The binder covers a surface of the ferrous iron transporter FeoA-like domain-containing protein where strands meet helices and their adjoining loops. Hydrophobic side chains lie across this surface, interspersed with aspartates and glutamates.

Target sequence: MNCATFNNLMTSSVSLKEEYLIVPKNLSQAEINKEYMIKDVIADDKDIVDFLFTLGCFKGETITIISILAENFVITLKDARYSIDSELAAAVLL

The binder is an antibody Fv, which starts as: VH: QITLKESGPTLVKPTQTLTLTCTFSGFSLSTSGSRVSWIRQPPGKALEWLASIYWNDKIYYNPSLKSRLTVTKDTSKNQVVLTMTNMDPVDTATYYCARKLYPARQYWGQGTLVTVSS VL: DIQMTQSPSSLSTSVGDRVTITCRASQDVIIVLAWYQQKPGKAPKLLIYDATRLQSGVASRFSGSGSGTDFTFTISSLQPEDVATYFCQQKYGYPWTFGQGTKLEIK

A model of the two together, with the target as the first chain:
Amino acid sequence: MNCATFNNLMTSSVSLKEEYLIVPKNLSQAEINKEYMIKDVIADDKDIVDFLFTLGCFKGETITIISILAENFVITLKDARYSIDSELAAAVLL
Amino acid sequence: QITLKESGPTLVKPTQTLTLTCTFSGFSLSTSGSRVSWIRQPPGKALEWLASIYWNDKIYYNPSLKSRLTVTKDTSKNQVVLTMTNMDPVDTATYYCARKLYPARQYWGQGTLVTVSS
Amino acid sequence: DIQMTQSPSSLSTSVGDRVTITCRASQDVIIVLAWYQQKPGKAPKLLIYDATRLQSGVASRFSGSGSGTDFTFTISSLQPEDVATYFCQQKYGYPWTFGQGTKLEIK
């Protein structure tokens, strides 16, 4: 099976089973076009947390990545689109 | 408070190699997701993104300049170094280093004008 | 490369007038489009991000609209301190590119 490129982790039956059972730790490790529920927003820099809250990144909200390019994440949250970098994405726990 | 400052020569002769250092404070390039970017602006012309270097040593270069650019970092000194080979008068520009917490926050150095002439 | 084309290249108008600047991307950039103000000798200042979102501390007379390939920047009532060059930037596609700028002056 050719699972080259961005989703090379989807290469085997073991990988498929692990995919079903594994939620990535934070949004920066998440897959494109897959809906996740926000568990928490945590960062050492309070300004990151405050900014993410202004977007509506609260516990229990759903979030989907629609594009990742050069560490820039375009997301959908509450029917709106935003762009965040990898540092912001890493603060969104899943 | 986040600050960045560019340092290096302000006059370079054609064919020489330019080396610029970005010294920053108020953040660490070892923090996951952290990055520093180099951008230049020729006098009276548009900004041009050159390169970005990330905490995990991932580097993105502008493809039109990739063969001439090298970026390195020294996390312990809070420095990022840009090297650009085979300088030409068209490379005369103000060179900036920046930390961009896209989209909300951007921190730019004051810039340094580098003139390339014989 | 995604080309960013601004219009007009320069504009001269009066205090209190409405100013409109457009930016066209050669490819779809979704909403990953920013507007900057730059005064001579200074680094660019971010005004608008994600096409429509006003940066903290920026006056409400500045606004942005559009998505995809066609974007508009508006100053609702021009003030003397708004004399500057204005740039758009896309950060959706690699390499990240800027418009050539619009020089805004007061008559």
């Amino acid at each position: 099976m050719n699972c080259a490129t961005f989703n090379n982790l989807m290469t085997s039956s073991v990988s498929l089973k692990e995919e079903y059972l594994i939620v990535p730790k934070n949004l920066s490790q998440a897959e494109i076009n897959k809906e996740y529920m926000i568990k928490d927003v945590i960062a050492d820099d309070k300004d990151i947390v405050d900014f993410l809250f202004t977007l509506g990144c609260f516990k229990g909200e759903t979030i989907t990545i629609i594009s990742i390019l050069a560490e820039n994440f375009v997301i959908t949250l509450k029917d709106a689109r935003y762009s965040i970098d990898s540092e912001l994405a890493a603060a969104v726990l899943l | 408070q986040i600050t960045l400052k560019e340092s290096g020569p302000t006059l370079v002769k054609p064919t020489q190699t330019l080396t610029l250092t970005c010294t920053f404070s108020g953040f660490s390039l070892s923090t996951s997701g952290s990055r520093v970017s180099w951008i230049r602006q020729p006098p009276g012309k548009a900004l041009e993104w050159l390169a970005s270097i990330y905490w995990n040593d991932k580097i993105y270069y502008n493809p039109s300049l990739k063969s001439r650019l090298t970026v390195t970092k020294d996390t312990s000194k809070n420095q990022v170094v840009l090297t650009m080979t085979n300088m030409d008068p068209v490379d005369t520009a103000t060179y900036y280093c920046a930390r961009k917490l896209y989209p909300a926050r951007q921190y730019w150095g004051q810039g340094t004008l580098v003139t390339v002439s014989s | 490369d995604i080309q960013m084309t601004q219009s007009p290249s320069s504009l001269s108008t009066s205090v209190g007038d409405r100013v409109t600047i457009t930016c066209r991307a050669s490819q779809d950039v979704i909403i990953v489009l920013a507007w900057y103000q730059q005064k001579p000798g200074k680094a660019p200042k971010l005004l608008i991000y994600d096409a429509t979102r006003l940066q903290s501390g920026v006056a409400s007379r500045f606004s942005g609209s559009g998505s995809g390939t066609d974007f508009t920047f508006t100053i609702s009532s021009l003030q003397p301190e708004d004399v500057a060059t204005y740039f758009c930037q896309q950060k959706y596609g690699y390499p990240w590119t800027f418009g050539q700028g619009t020089k805004l002056e007061i008559k």

All structures and binding outcomes here are computed predictions, with no laboratory measurement behind them. Numbering is sequential along each chain. Binder residues are marked heavy-chain or light-chain, and unmarked residues belong to the target.

At the start, the light chain sits mainly on the strands, around V74, R81, Y82 and S83. The third heavy-chain loop, CDR-H3, meets D47, F51, D85 and E87, while CDR-H2 gathers around E71. Each round makes one swap in the parent, meaning the best design so far.

## Round 1: heavy-chain G33H

The heavy-chain G33H swap in CDR-H1 is predicted to be advantageous, and the variant becomes the parent. Glycine only grazes S86 and E87 on a target helix, whereas histidine rests against E87 and hydrogen bonds to it. The gain plausibly comes from placing a hydrogen-bond donor beside a carboxylate that glycine has no side chain to reach.

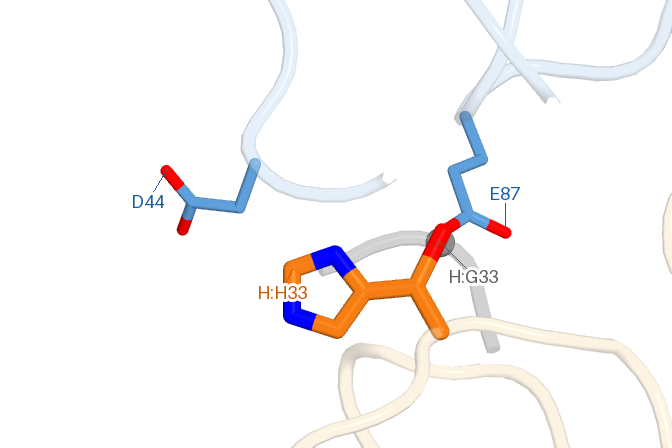
Heavy-chain G33H beside target D44 and E87, with the old binder laid onto the new pose, the old side chain in gray, the new one in orange and target residues in blue. These views use one predicted model apiece and draw its polar contacts as dashes; the discussion ignores those that don't recur across predictions.

## Round 2: light-chain K91T

Light-chain K91T, in CDR-L3, is predicted to be tolerated but brings no gain, so the parent stays. Lysine and threonine each make only glancing contact with N72, which suggests that the lysine's length and charge contribute little. Heavy-chain P103 loses its packing against F51 without evident cost.

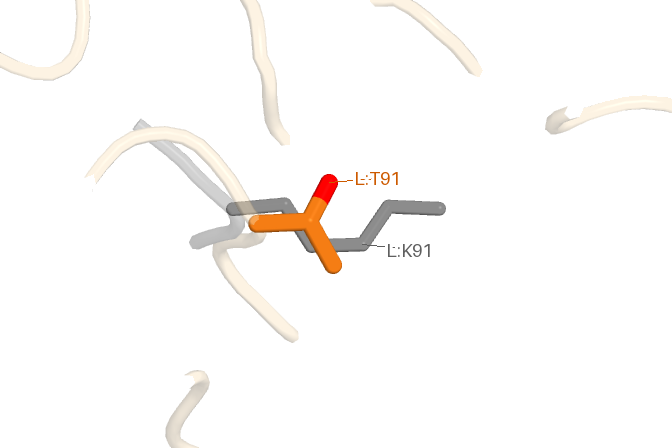
Light-chain K91T, with no target residue near enough to draw.

## Round 3: light-chain I30V

Predicted affinity decreases with light-chain I30V in CDR-L1, and isoleucine is retained. Isoleucine spans V74 and R81 on the strands, while valine, one carbon smaller, reaches only R81. Elsewhere, light-chain Y92 loses its hydrogen bond to S67 and heavy-chain H33 picks up contact with I48. The extra hydrophobic reach toward V74 appears useful.

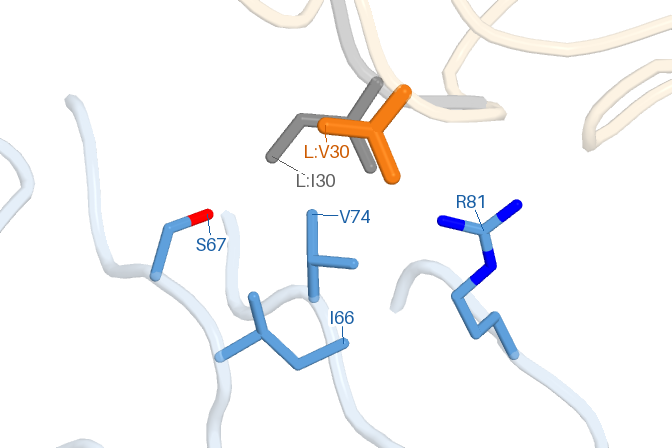
Light-chain I30V with target I66, S67, V74 and R81.

## Round 4: light-chain D50A

The light-chain D50A variant is far inferior by the score and is set aside. In the parent, this CDR-L2 aspartate lies against Y82 and S83 and hydrogen bonds to the backbone of S83. Alanine's side chain cannot make that bond, and the variant has no reliably modelled binding position. A likely reading is that the aspartate fixes the light chain in register on the strand.

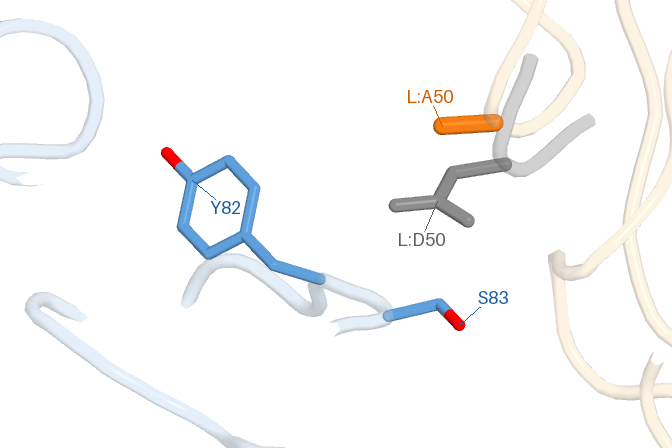
Light-chain D50A with target Y82 and S83.

## Round 5: heavy-chain K58Y

Heavy-chain K58Y, in CDR-H2, is predicted to be severely damaging, so lysine stays. The lysine forms a salt bridge with E71 in the starting design, though it only brushes that residue in the parent. With tyrosine, the binder cannot be placed with confidence. Trading a flexible positive charge for a bulky ring beside an acidic loop may be responsible, but so faint a contact does not explain so large a loss.

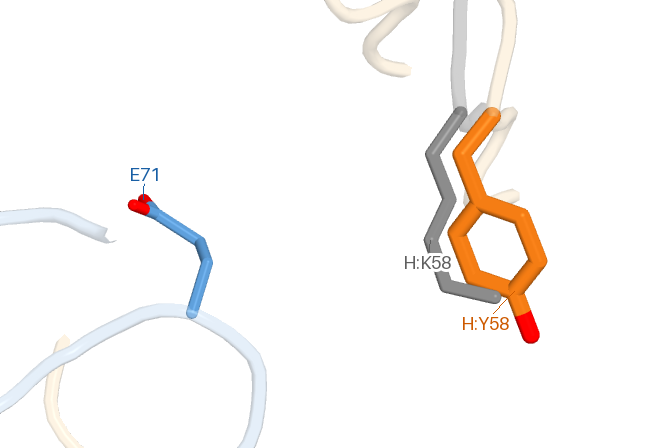
Heavy-chain K58Y with target E71.

## Round 6: light-chain Y92R

Predicted affinity is essentially unchanged by light-chain Y92R in CDR-L3, and the parent stands. Tyrosine hydrogen bonds to S67 and leans on V74. Arginine preserves the bond but gives up the packing, and heavy-chain Y102 also comes away from D47. A long side chain that can hydrogen bond to S67 may be enough at this position.

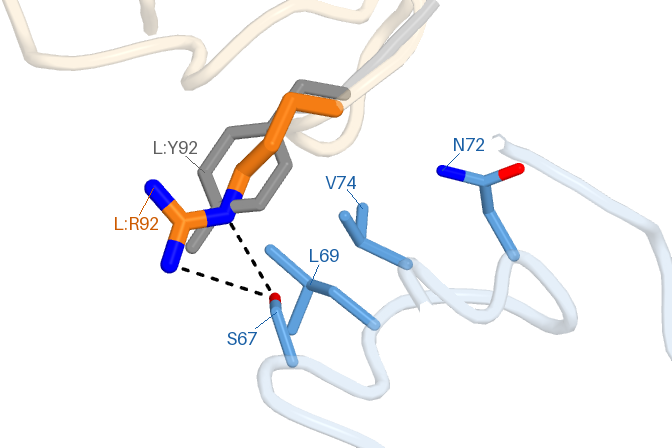
Light-chain Y92R with target S67, L69, N72 and V74.

## Round 7: heavy-chain R105N

With heavy-chain R105N in CDR-H3, the design is inferior by the score and is dropped. Arginine forms a salt bridge with D47, while the shorter, neutral asparagine finds no lasting partner on the target. Packing also disappears between heavy-chain Y54 and E71, heavy-chain Y60 and A70, and heavy-chain Y102 and D47. The missing charge pair is a probable cause, perhaps compounded by this wider loosening.

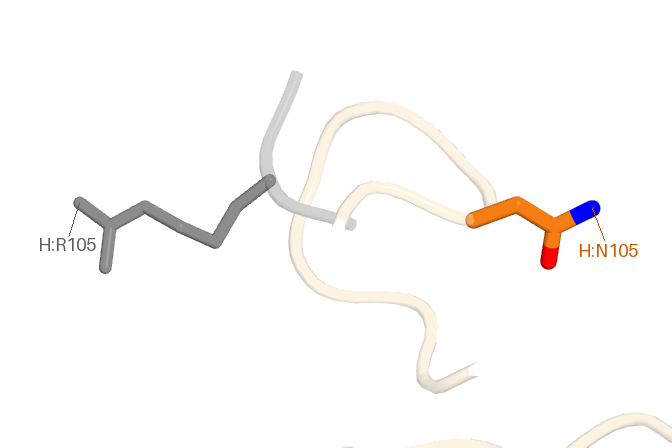
Heavy-chain R105N, with the old binder laid onto the new pose and no target residue close enough to show.

## Round 8: light-chain D50N

Light-chain D50N decreases predicted affinity sharply, and aspartate is kept. The parent's contacts with Y82 and S83, including the backbone hydrogen bond, give way to an uncertain binding arrangement. Asparagine is nearly the same size as aspartate, yet it fares much as alanine does. This points to the carboxylate itself, with its charge and two accepting oxygens, as the feature that matters.

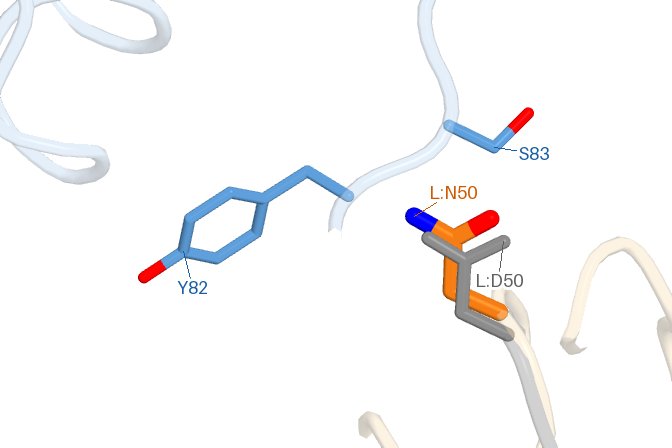
Light-chain D50N with target Y82 and S83.

## Round 9: light-chain V32Y

The light-chain V32Y swap in CDR-L1 is predicted to be damaging and is not carried forward. Valine sits against S83. Tyrosine instead contacts D45, K46 and V49, with the binder docked in a different pose. The ring probably cannot fit the space over S83, and its new contacts do not appear to make up for the original fit.

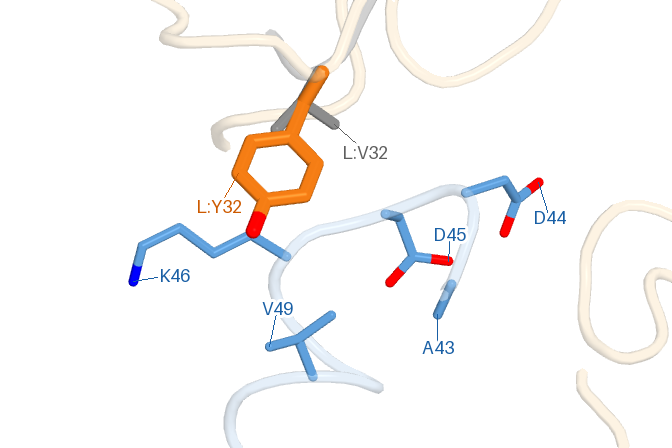
Light-chain V32Y with target A43, D44, D45, K46 and V49, the old binder laid onto the new pose.

## Round 10: light-chain V32T

Light-chain V32T is inferior to the parent by the score, so valine remains. Threonine has almost the same shape, but the packing on S83 fades to marginal contact with N72, V74 and S83. Heavy-chain Y54 gains a hydrogen bond to the A70 backbone and light-chain Y49 meets F51, while light-chain Y92 loses its bond to S67. Taken with the tyrosine result, this suggests that the position suits a side chain that is both compact and nonpolar.

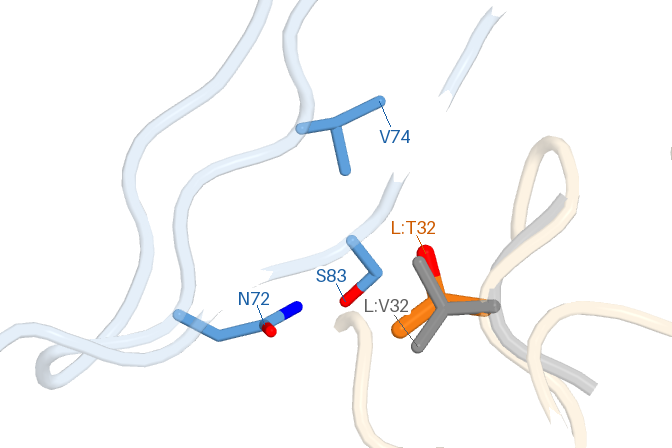
Light-chain V32T with target N72, V74 and S83.

## Round 11: heavy-chain Y102G

Predicted affinity increases with heavy-chain Y102G in CDR-H3, and the swap joins heavy-chain G33H in the parent. Tyrosine lies against D47, F51 and L88, whereas glycine just skims D85 and L88. Salt bridges appear from heavy-chain R35 to D85 and from heavy-chain R99 to D45, and heavy-chain W55 settles on A90, although heavy-chain P103 leaves F51. Removing the ring may give the loop the room and flexibility to bring nearby positive charges up to the target's acids. A side chain that packs well can still hold its neighbours back.

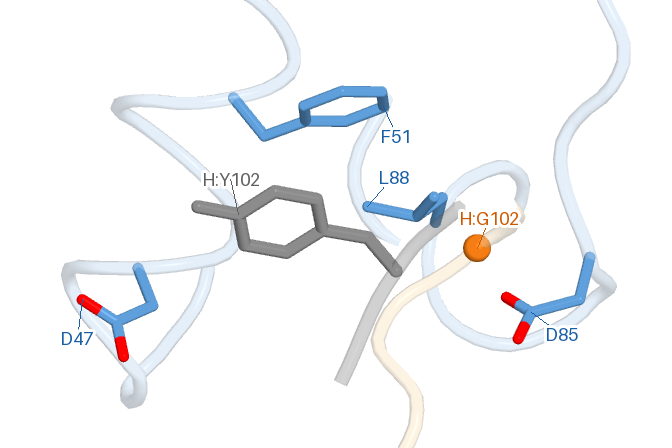
Heavy-chain Y102G with target D47, F51, D85 and L88.

## Round 12: heavy-chain R105H

Heavy-chain R105H is predicted to be damaging, and the parent keeps arginine. Histidine loses the salt bridge to D47 and holds no consistent contact of its own. Heavy-chain K100 now pairs with D85 and heavy-chain P103 returns to F51, but heavy-chain W55 leaves A90 and light-chain Y92 leaves V74. Histidine is shorter than arginine and mostly uncharged at neutral pH, so, as with asparagine, the shortfall is probably in reach and charge.

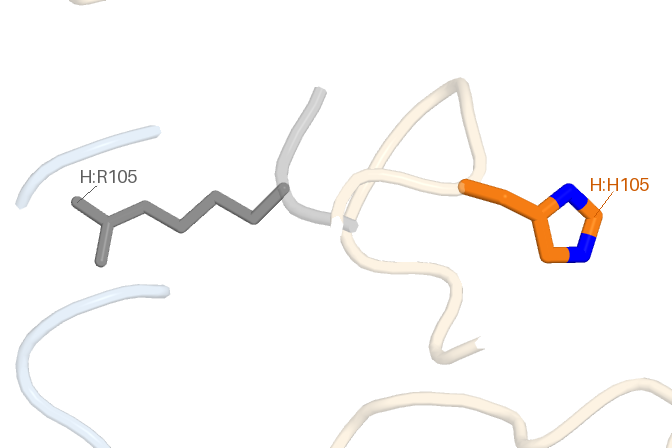
Heavy-chain R105H, with the old binder laid onto the new pose and no target residue within drawing range.

## Round 13: heavy-chain K100I

The heavy-chain K100I variant is far superior by the score and becomes the parent. This CDR-H3 lysine has no stable contact with the target, and isoleucine only grazes D85, so direct contacts do not explain the size of the gain. Around it, heavy-chain H33 adds packing against S86 and A90, and heavy-chain R35 against D85. Heavy-chain S34 loses its backbone hydrogen bond to E87, and heavy-chain W55 comes off E87 and A90. A branched hydrophobic residue may shape the loop so that CDR-H1 seats better on the helix.

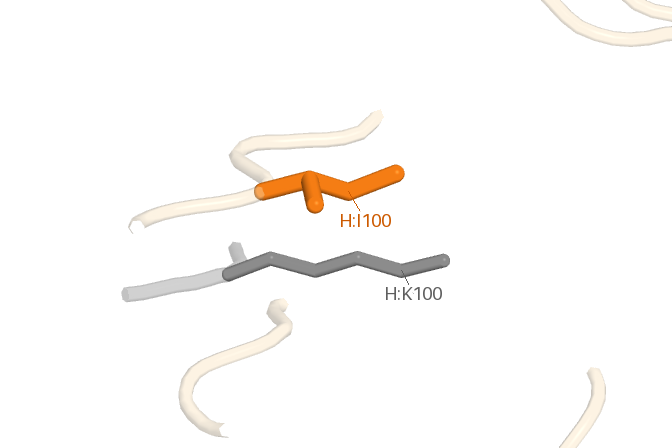
Heavy-chain K100I, with no target residue near enough to draw.

## Round 14: heavy-chain H33K

With heavy-chain H33K, predicted affinity decreases, so histidine stays. Its ring lies across S86, E87 and A90, while lysine makes only slight contact with E87. The salt bridges from heavy-chain R99 to E87 and from heavy-chain R105 to D45 also go, as does the packing of light-chain Y92 on S67. Since histidine outranks both glycine and lysine, its fit against the helix seems to count for more than a positive charge.

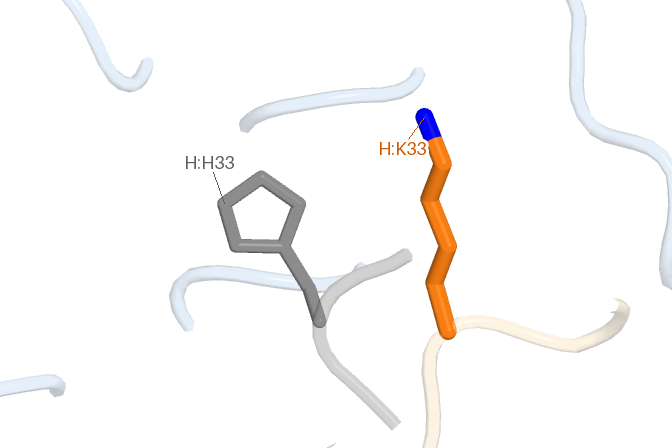
Heavy-chain H33K, with the old binder laid onto the new pose and no target residue close enough to show.

## Round 15: heavy-chain P103K

Heavy-chain P103K, in CDR-H3, is predicted to be highly damaging and is discarded. Proline nestles against F51 and S83, and lysine trades that for a hydrogen bond to N72 and a salt bridge with D85. The neighbours rearrange: heavy-chain R99 switches from E87 to D45, heavy-chain R105 loses D45, heavy-chain H33 loses S86, and heavy-chain L101 and heavy-chain Y107 engage D47. The new polar contacts apparently cannot replace proline's packing and its restraint on the backbone.

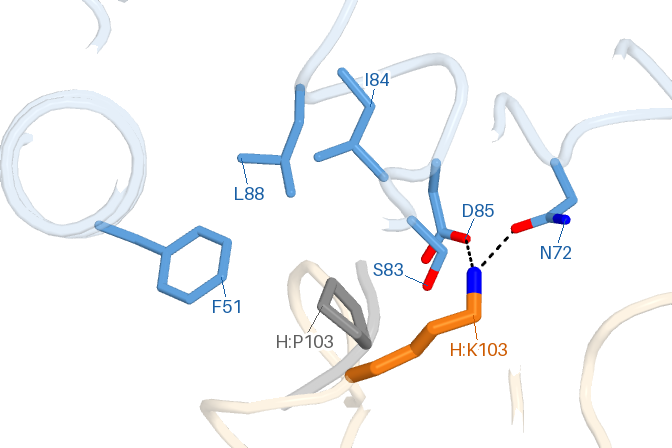
Heavy-chain P103K with target F51, N72, S83, I84, D85 and L88.

## Round 16: heavy-chain S34N

The heavy-chain S34N swap in CDR-H1 is inferior by the score, and serine is retained. Serine lightly touches E87, while asparagine makes no persistent target contact. Heavy-chain R35 loses both its salt bridge and its packing with D85, and heavy-chain H33 leaves A90. In exchange, heavy-chain R105 pairs with D85, heavy-chain Y54 bonds to the A70 backbone and heavy-chain W55 meets E71. The cost looks indirect, with the larger side chain perhaps unsettling the residues on either side.

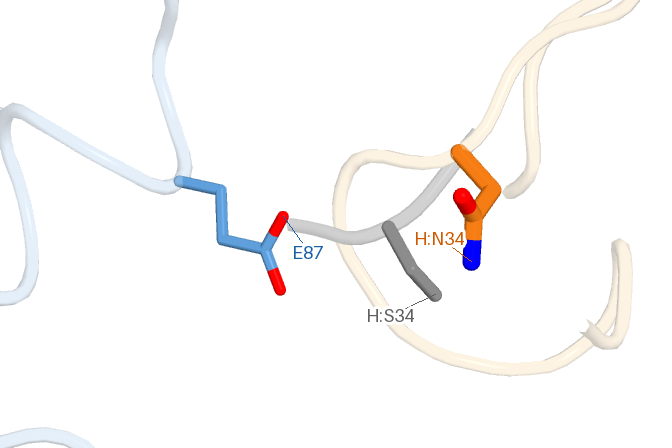
Heavy-chain S34N with target E87.

## The best design and what the target favors

The best design carries the heavy-chain swaps G33H, K100I and Y102G. It is far superior to the start by the score, and its interface is modelled with confidence.

Its sequence is: VH: QITLKESGPTLVKPTQTLTLTCTFSGFSLSTSHSRVSWIRQPPGKALEWLASIYWNDKIYYNPSLKSRLTVTKDTSKNQVVLTMTNMDPVDTATYYCARILGPARQYWGQGTLVTVSS VL: DIQMTQSPSSLSTSVGDRVTITCRASQDVIIVLAWYQQKPGKAPKLLIYDATRLQSGVASRFSGSGSGTDFTFTISSLQPEDVATYFCQQKYGYPWTFGQGTKLEIK

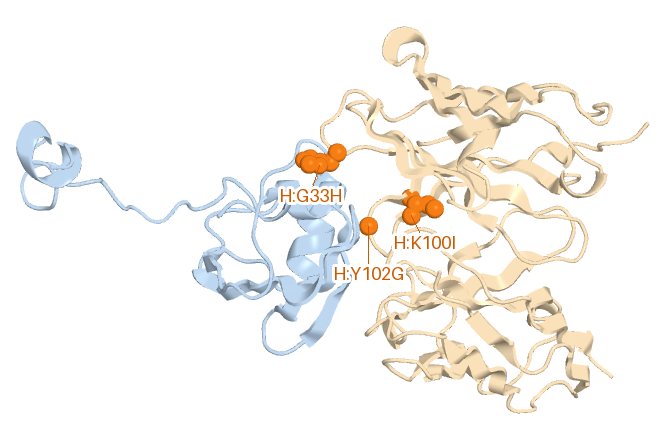
The whole final complex, with the target in pale blue, the binder in pale orange and the side chains that differ from the start as orange spheres.

On the strands, the predictions favor a carboxylate at light-chain D50, hydrogen bonded to S83, with closely fitted hydrophobic residues nearby: light-chain I30 long enough to reach V74, and light-chain V32 compact and nonpolar over S83. CDR-L3 allows more freedom, accepting threonine at light-chain position 91 or arginine at light-chain position 92.

On the acidic side, they favor long, positive side chains that reach a partner. Heavy-chain R105 pairs with D45 and D47, while heavy-chain R35 and heavy-chain R99, neither tested by a swap, pair with D85 and E87 respectively. Heavy-chain K58 is best kept near E71. In CDR-H1, the preference is for the ring of heavy-chain H33 against the helix and the small heavy-chain S34 beside it. In CDR-H3, it is for hydrophobic heavy-chain I100, flexible heavy-chain G102 and rigid heavy-chain P103 against F51 and S83.

The predictions argue against neutralizing the light-chain aspartate, crowding S83 or shortening the arginine that reaches D47. They also discourage adding positive charge simply because the surface is acidic: lysine is the poorer choice at heavy-chain positions 33, 100 and 103, where fit and loop shape appear to matter more.